A nanobody against a Methylobacterium SH3b domain-containing protein

The starting design was a nanobody of 124 residues, modelled with all three of its binding loops, the CDRs, against a largely loop-built surface of an SH3b domain-containing protein from Methylobacterium.

Here is the target: MRFRLILALALTAVPAFAETGAFRVDGLRRGDGLSIRETPDASAPVLGQAPEGARLSGFGCTNETPSGLTWCRVKAGPILGWARRRYLAPD

And here is the starting binder: QVQLQESGGGLVQAGGSLRLSCAASGRTDSIYDMGWFRQAPGKEREFVAAISWSGGSTYDADSVKGRFAISRDNAKNTVYLQMNSLKPEDTAVYYCAAEGPDSDYGGALGYSYWGQGTQVTVSS

The two are predicted to dock like this:
Amino acid sequence: MRFRLILALALTAVPAFAETGAFRVDGLRRGDGLSIRETPDASAPVLGQAPEGARLSGFGCTNETPSGLTWCRVKAGPILGWARRRYLAPD
Amino acid sequence: QVQLQESGGGLVQAGGSLRLSCAASGRTDSIYDMGWFRQAPGKEREFVAAISWSGGSTYDADSVKGRFAISRDNAKNTVYLQMNSLKPEDTAVYYCAAEGPDSDYGGALGYSYWGQGTQVTVSS
Repeated sequence: MRFRLILALALTAVPAFAETGAFRVDGLRRGDGLSIRETPDASAPVLGQAPEGARLSGFGCTNETPSGLTWCRVKAGPILGWARRRYLAPD
Repeated sequence: QVQLQESGGGLVQAGGSLRLSCAASGRTDSIYDMGWFRQAPGKEREFVAAISWSGGSTYDADSVKGRFAISRDNAKNTVYLQMNSLKPEDTAVYYCAAEGPDSDYGGALGYSYWGQGTQVTVSS
């Protein structure tokens, strides 16, 4: 069985944070981008950014992160990574 | 701007309990997740527990799991840390922290707002 499924199962193993579906980037300061990171951690490499109002696909969220902040697994175009839940609004 | 004020710290014997409070004021409508951190002398600040704003979901560090419980009262804009079965190793300054609109204000760990801290001392 593929370990990619294990990562998806880890997201589904935190059902209180199984927020999936369409999101829109909301609440950034003017000129800021939402960092999409390799892991759910403020020190993780940035894979890309999404501007205010951008649409993202969400695949689940967790607060079992190094800081205790809630991060969500998201996709913005070709970029798949982690973004802070704080800046995501249901689309 | 948000202000955080901790209370409830003090001296307690090992095995005892304390309940910390963190009252938020100001622009509390822009607060998302909140958490507790602690720092013992000579050690780095460490995560203790966090609570999500919208879902009531909680997460506890392994070192306190089963002994501490984070909760909140949204009507009072207050977060609590119930600390049971206290050990001398729990001795630290406890800080309340809140996620806000801009990580630049928080600097460390992605939290924007921090309280001044409350001392908890557990005697053996």

Every structure and binding effect here was computed, not measured. Residues are numbered sequentially along each chain, without an antibody scheme.

On one side, the binder's Tyr59 rested against target Asn63 and Glu64, its Phe47 and Ala50 met target Gly68, and its Asp33 hydrogen-bonded to target Thr70. Binder Tyr111 lay against target Ser67 and Leu69. The other side was rich in target arginines: binder Tyr32 leaned on Arg86, while binder Glu99 and Asp102 formed salt bridges with Arg84 and Arg29, respectively. The backbone of binder Pro101 hydrogen-bonded to target Tyr87. Each candidate was made from the best design so far, which I'll call the baseline.

The first candidate, S57L+Y59Q+Y111I, was predicted to make the binder less sticky toward the target. It could not be placed reliably, so its contacts were unknown. Binder Ser57 had only grazed target Asn63, but both tyrosines had supplied packing, and isoleucine lacks the hydroxyl available to Tyr111 for bonding to the backbone of target Ser67.

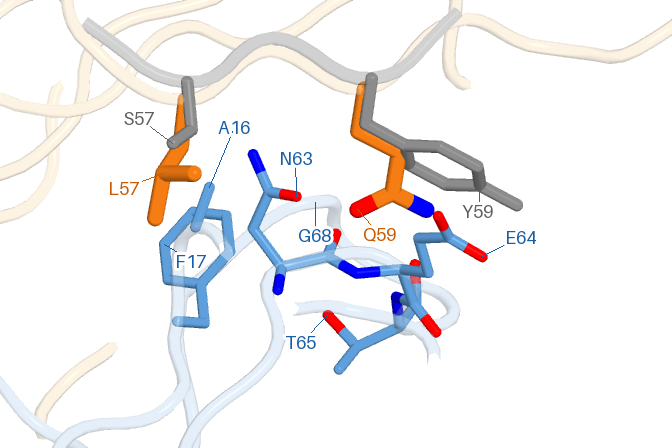
Y59Q and S57L on the earlier pose near target Asn63 and Glu64, with old side chains gray, new ones orange and target residues blue. These views use one predicted model apiece and draw its polar contacts as dashes; the text follows the consensus of the predictions, so the two can differ.

For D104R+Y111G, the computed binding verdict was unfavorable, and no dependable pose emerged. Glycine removed the binder ring that had covered target Ser67 and Leu69, while the new arginine put a positive charge where binder Asp104 had brushed target Arg29. Lost packing or repulsion could have been responsible.

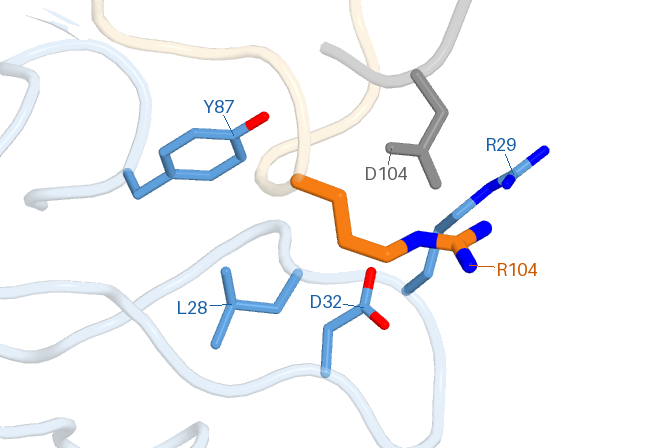
D104R overlaid on the earlier pose, with target Arg29, Asp32 and Tyr87.

Once Y32F+Y111V was made, the modelled interaction was severely undermined, leaving the binder's placement uncertain. Phenylalanine kept a ring that could meet target Arg86, whereas valine gave up both the reach and the hydroxyl of binder Tyr111. I would suspect the valine, though neither mutation was tested alone.

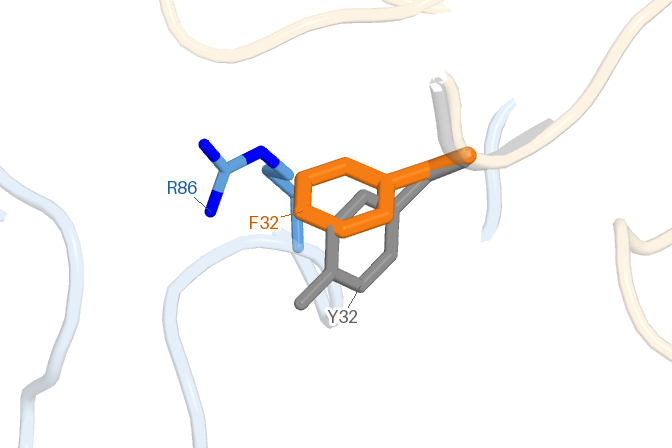
Y32F overlaid on the earlier pose beside target Arg86.

T58R+E99Y+Y105D rendered the binder less sticky in the prediction, with no trustworthy pose. Binder Thr58 and Tyr105 had made little or no contact, but Glu99 had paired with target Arg84. A bulky, neutral tyrosine cannot make that salt bridge, which offered a plausible explanation.

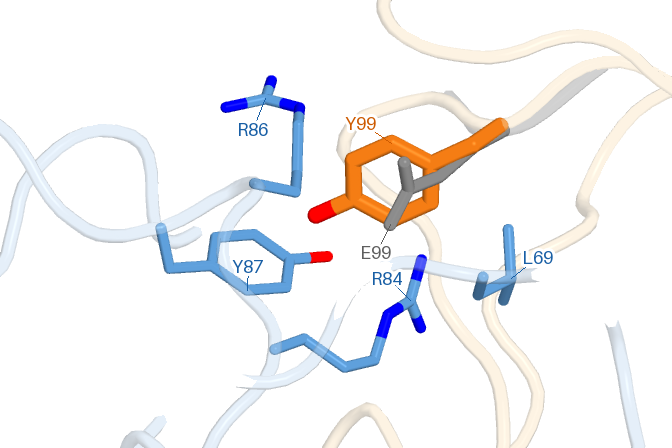
E99Y on the earlier pose among target Leu69, Arg84 and Arg86.

Looking at Y59N+E99L, the predicted verdict was unfavorable, and the geometry was unresolved. Asparagine shortened the binder side chain facing target Asn63 and Glu64, and leucine removed the charge facing target Arg84. Losing binder Glu99 was the feature shared with the previous candidate.

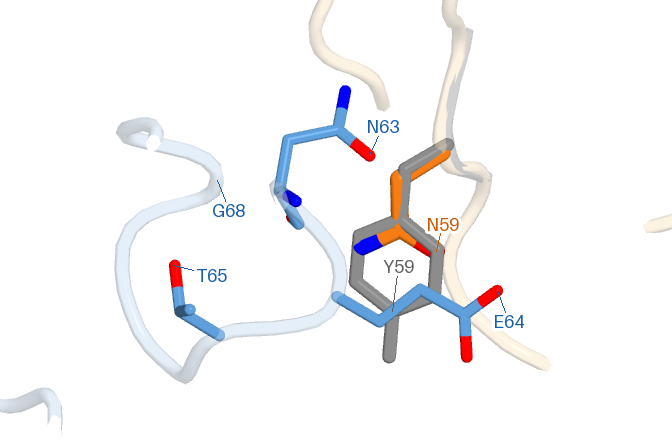
Y59N on the earlier pose near target Asn63 and Glu64.

With S30H+S57G+Y59V in place, the computed interaction was roughly preserved, and the starting design remained the baseline. Binder Val59 still packed against target Asn63 and Glu64, suggesting that a ring was dispensable there. The backbones of binder Gly57 and Ser103 gained hydrogen bonds to target Asn63 and Tyr87, respectively, perhaps offsetting lost packing around target Ser67. Binder His30 found no stable partner.

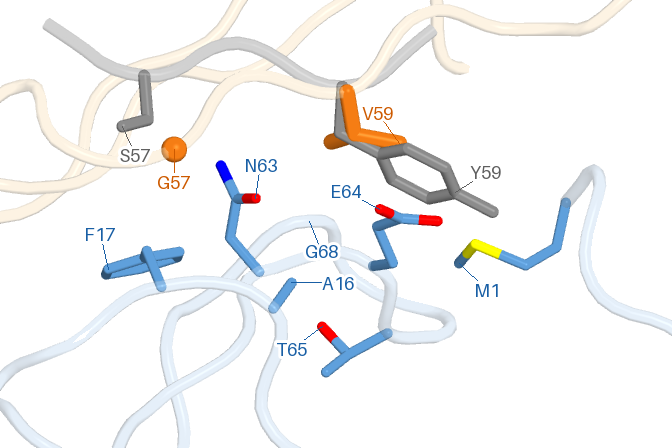
Y59V and S57G near target Phe17, Asn63 and Glu64.

D102L+Y111L was predicted to leave the binder far less sticky, and it yielded no reliable pose. Binder position 102 lost the charge that had paired with target Arg29, and position 111 lost its aromatic ring and hydroxyl. Hydrophobic bulk alone seemed a poor substitute for Tyr111, although each replacement had come with other mutations.

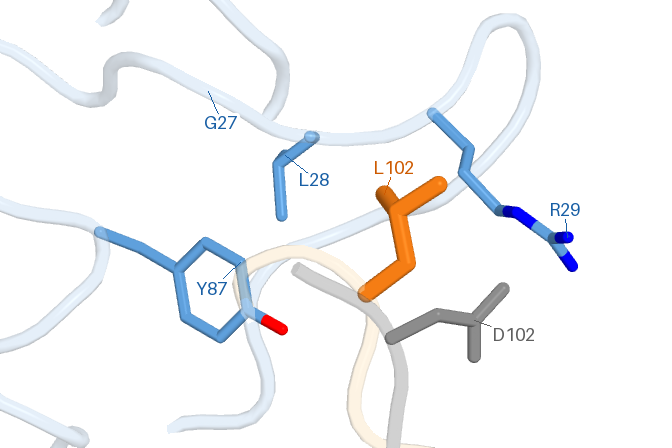
D102L on the earlier pose near target Arg29 and Tyr87.

For Y59N+L109S, the modelled verdict was favorable, and this candidate became the baseline. Binder Asn59 kept the packing against target Asn63 and Glu64 and added a hydrogen bond to the Asn63 backbone, a natural partner for a small amide. Binder Ser109, like the leucine before it, only skimmed target Ser67 and Leu69. The new bond may have helped, but the pair shared the credit. Notice that Y59N had appeared in a losing candidate, where E99L may have masked a benefit.

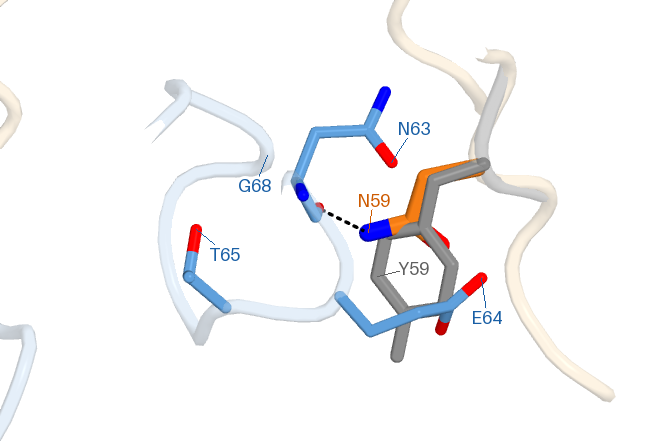
Y59N near target Asn63 and Glu64, with the old binder laid onto the new pose.

Once D102Y+S103T+D104G was made, the predicted interaction was greatly weakened. Binder Tyr102 actually made more contact than the aspartate had in this baseline, lying against target Asp32 and Tyr87 and bonding to the latter through its backbone. Binder Thr103 and Gly104 made only glancing contact, and Tyr105 lost its packing against target Asp32. The contacts hardly explained so large a drop, though removing negative charge near the target's arginines might.

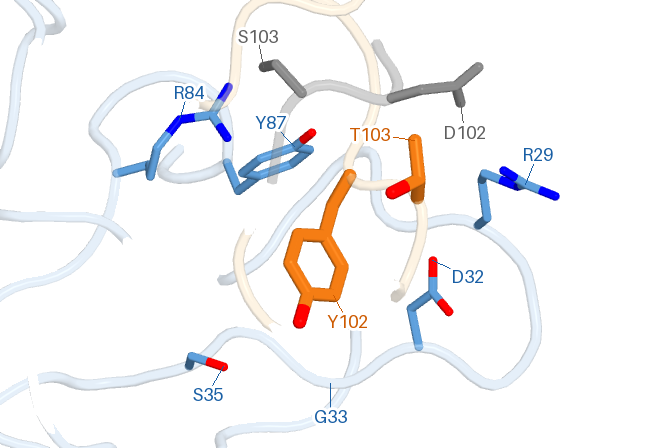
D102Y and S103T with target Arg29, Asp32 and Tyr87.

G55S+S103D+Y105I rendered the binder stickier in the model, and all three mutations joined the baseline. Binder Asp103 made a backbone hydrogen bond to target Tyr87, where serine had lacked a steady partner. Binder Ile105 covered target Gly33 as well as Asp32. Binder Ser55 merely brushed target Glu19, but its neighbors engaged: Ser52 bonded to target Thr70, and Ser54 bonded to target Glu19 and rested against Arg85. The gains spanned CDR2 and CDR3, and I can't assign them to one mutation.

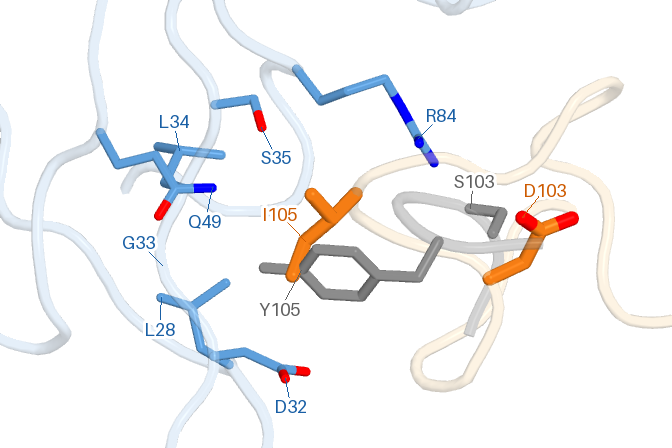
Y105I and S103D with target Asp32, Gly33 and Arg84.

Turning to G106S+A108D, the computed verdict was neutral, so the baseline stayed. Binder position 106 gave up a faint contact with target Arg37, and position 108 still just reached target Ala42, suggesting that both were peripheral. Binder Ile105 lost its packing against target Asp32 at little apparent cost.

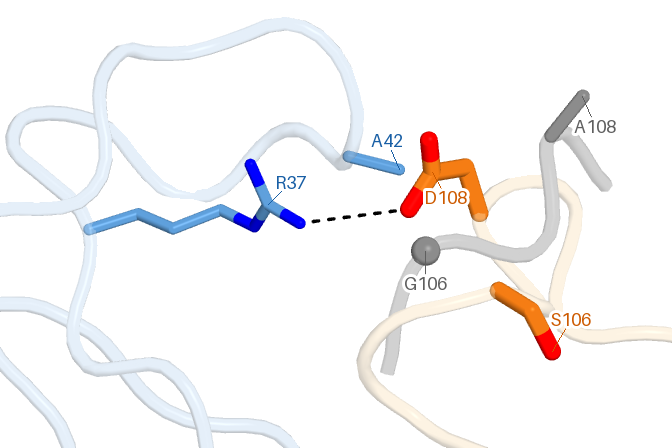
A108D and G106S with target Arg37 and Ala42.

After S52G+D104S, the modelled interaction was badly undermined. Glycine removed the binder's hydrogen bond from Ser52 to target Thr70. Binder Asp104 had by now been packing against target Tyr87 and bonding to it through the backbone, whereas serine scarcely reached it. Packing against target Arg85 and Asp32 also disappeared, and a new contact between binder Ser55 and target Phe17 apparently did not compensate.

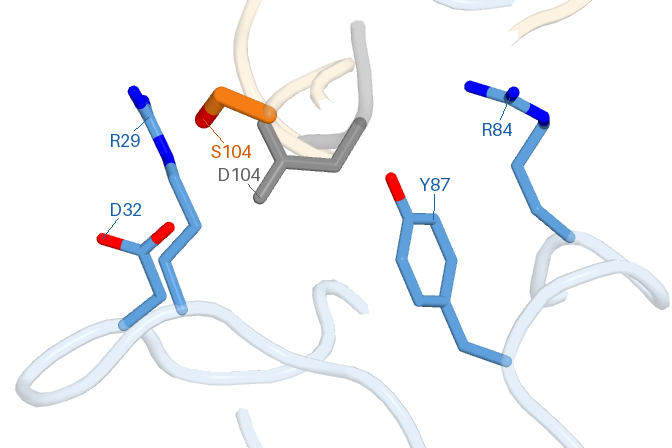
D104S with target Arg29, Arg84 and Tyr87.

D33T+D103G was predicted to make the binder much less sticky, with no convincing pose. Binder Asp33 had touched target Leu69 and bonded to both the backbone and side chain of Thr70, an arrangement threonine might not reproduce. Glycine at binder position 103 removed a charge and may have loosened the backbone that met target Tyr87.

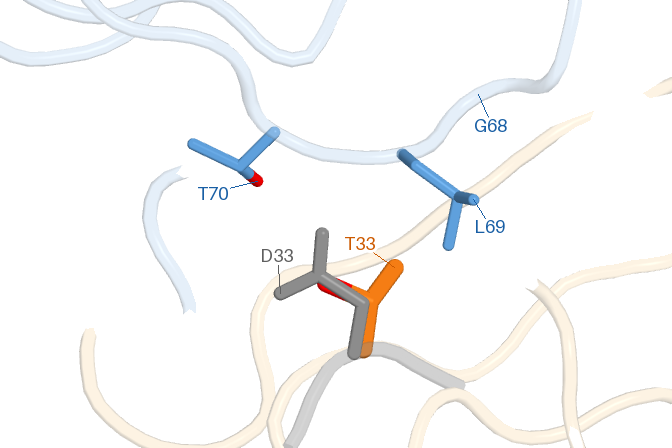
D33T beside target Gly68, Leu69 and Thr70.

For Y32D+N59H, the predicted verdict was neutral, and neither mutation was kept. The binder's new Asp32 stayed against target Arg86 and added a salt bridge to it. Binder His59 retained its packing but lost the bond to the backbone of target Asn63. Elsewhere, binder Ser30 and Asp102 gained hydrogen bonds to target Arg86 and Tyr87, respectively. Gains and losses may have cancelled.

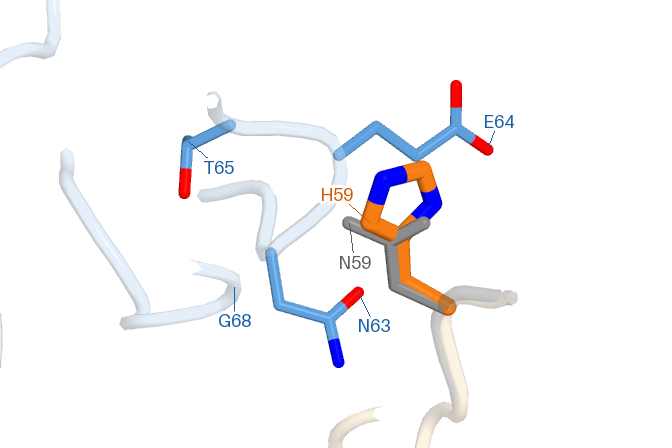
N59H near target Asn63 and Glu64, with the old binder laid onto the new pose.

Once Y32N+S57N+N59Y was made, the computed interaction was sharply weakened, and the binder had no clear placement. Binder Ser57 and Asn59 had both bonded to target Asn63, so enlarging them together may have crowded that spot. Binder Asn32, meanwhile, offered target Arg86 neither a ring nor a negative charge.

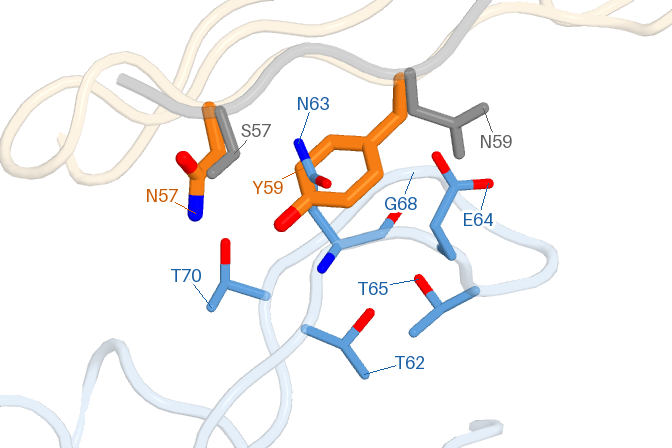
N59Y and S57N on the earlier pose near target Asn63, Glu64 and Thr70.

Y32N+E99P+G110P left the binder far less sticky in the prediction. Binder Pro99 kept contact with target Leu69 but lost the glutamate's salt bridge to Arg84 and its packing against Arg86. Binder Asn32 still met target Arg86 and bonded to Arg84, binder Pro110 settled against target Ser67 and Leu69, and salt bridges formed elsewhere. New contacts were therefore no guarantee. Losing Glu99 may have outweighed them, or the prolines may have strained CDR3.

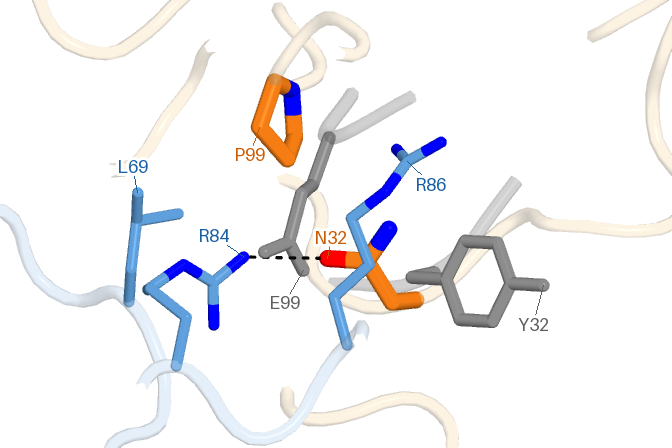
E99P and Y32N with target Leu69, Arg84 and Arg86.

Looking at Y32N+D33S, the modelled verdict was strongly unfavorable, with no pose firm enough to read. Serine is shorter than aspartate and uncharged, so it probably could not copy the hold of binder Asp33 on target Thr70. But every candidate containing Y32N had fared much worse, so the blame remained shared.

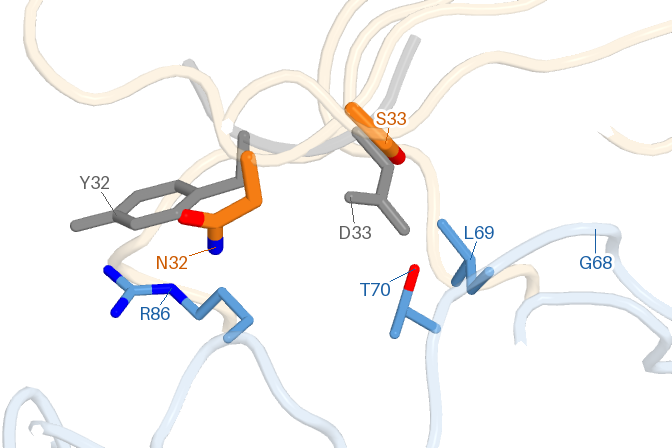
D33S and Y32N on the earlier pose near target Thr70 and Arg86.

The best design overall thus carried G55S+Y59N+S103D+Y105I+L109S. Its predicted binding was far better than that of the start, and its interface was modelled with moderate confidence.

Here is its sequence: QVQLQESGGGLVQAGGSLRLSCAASGRTDSIYDMGWFRQAPGKEREFVAAISWSSGSTNDADSVKGRFAISRDNAKNTVYLQMNSLKPEDTAVYYCAAEGPDDDIGGASGYSYWGQGTQVTVSS

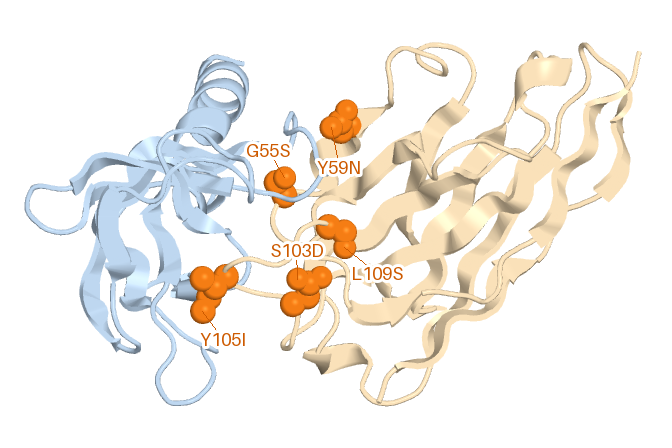
The whole final complex, with the target pale blue, the binder pale orange and the side chains changed from the start as orange spheres.

So what did this target want? Along its loop from Asn63 to Thr70, the predictions favored compact hydrogen-bonding side chains: binder Asp33 and Ser52 at target Thr70, and binder Asn59 at target Asn63, with a small neighbor at position 57. They also favored keeping binder Tyr111, whose ring and hydroxyl suited target Leu69 and the Ser67 backbone. Binder Phe47 and Ala50 supported this patch but were never varied.

On the arginine-rich side, the predictions favored binder Glu99 opposite target Arg84, and tyrosine or possibly aspartate at binder position 32 opposite target Arg86. The best design presented an acidic stretch at binder positions 102 to 104, with backbone bonds to target Tyr87. It also placed its hydrophobic Ile105 against target Asp32 and Gly33, and its Ser54 against target Glu19.

The changes to avoid, by these predictions, were replacing binder Tyr111 with an aliphatic residue or glycine, neutralizing Asp33 or Glu99, stripping the aspartates from CDR3, and putting asparagine at position 32. Because the mutations always came in groups, each of these preferences remained an inference.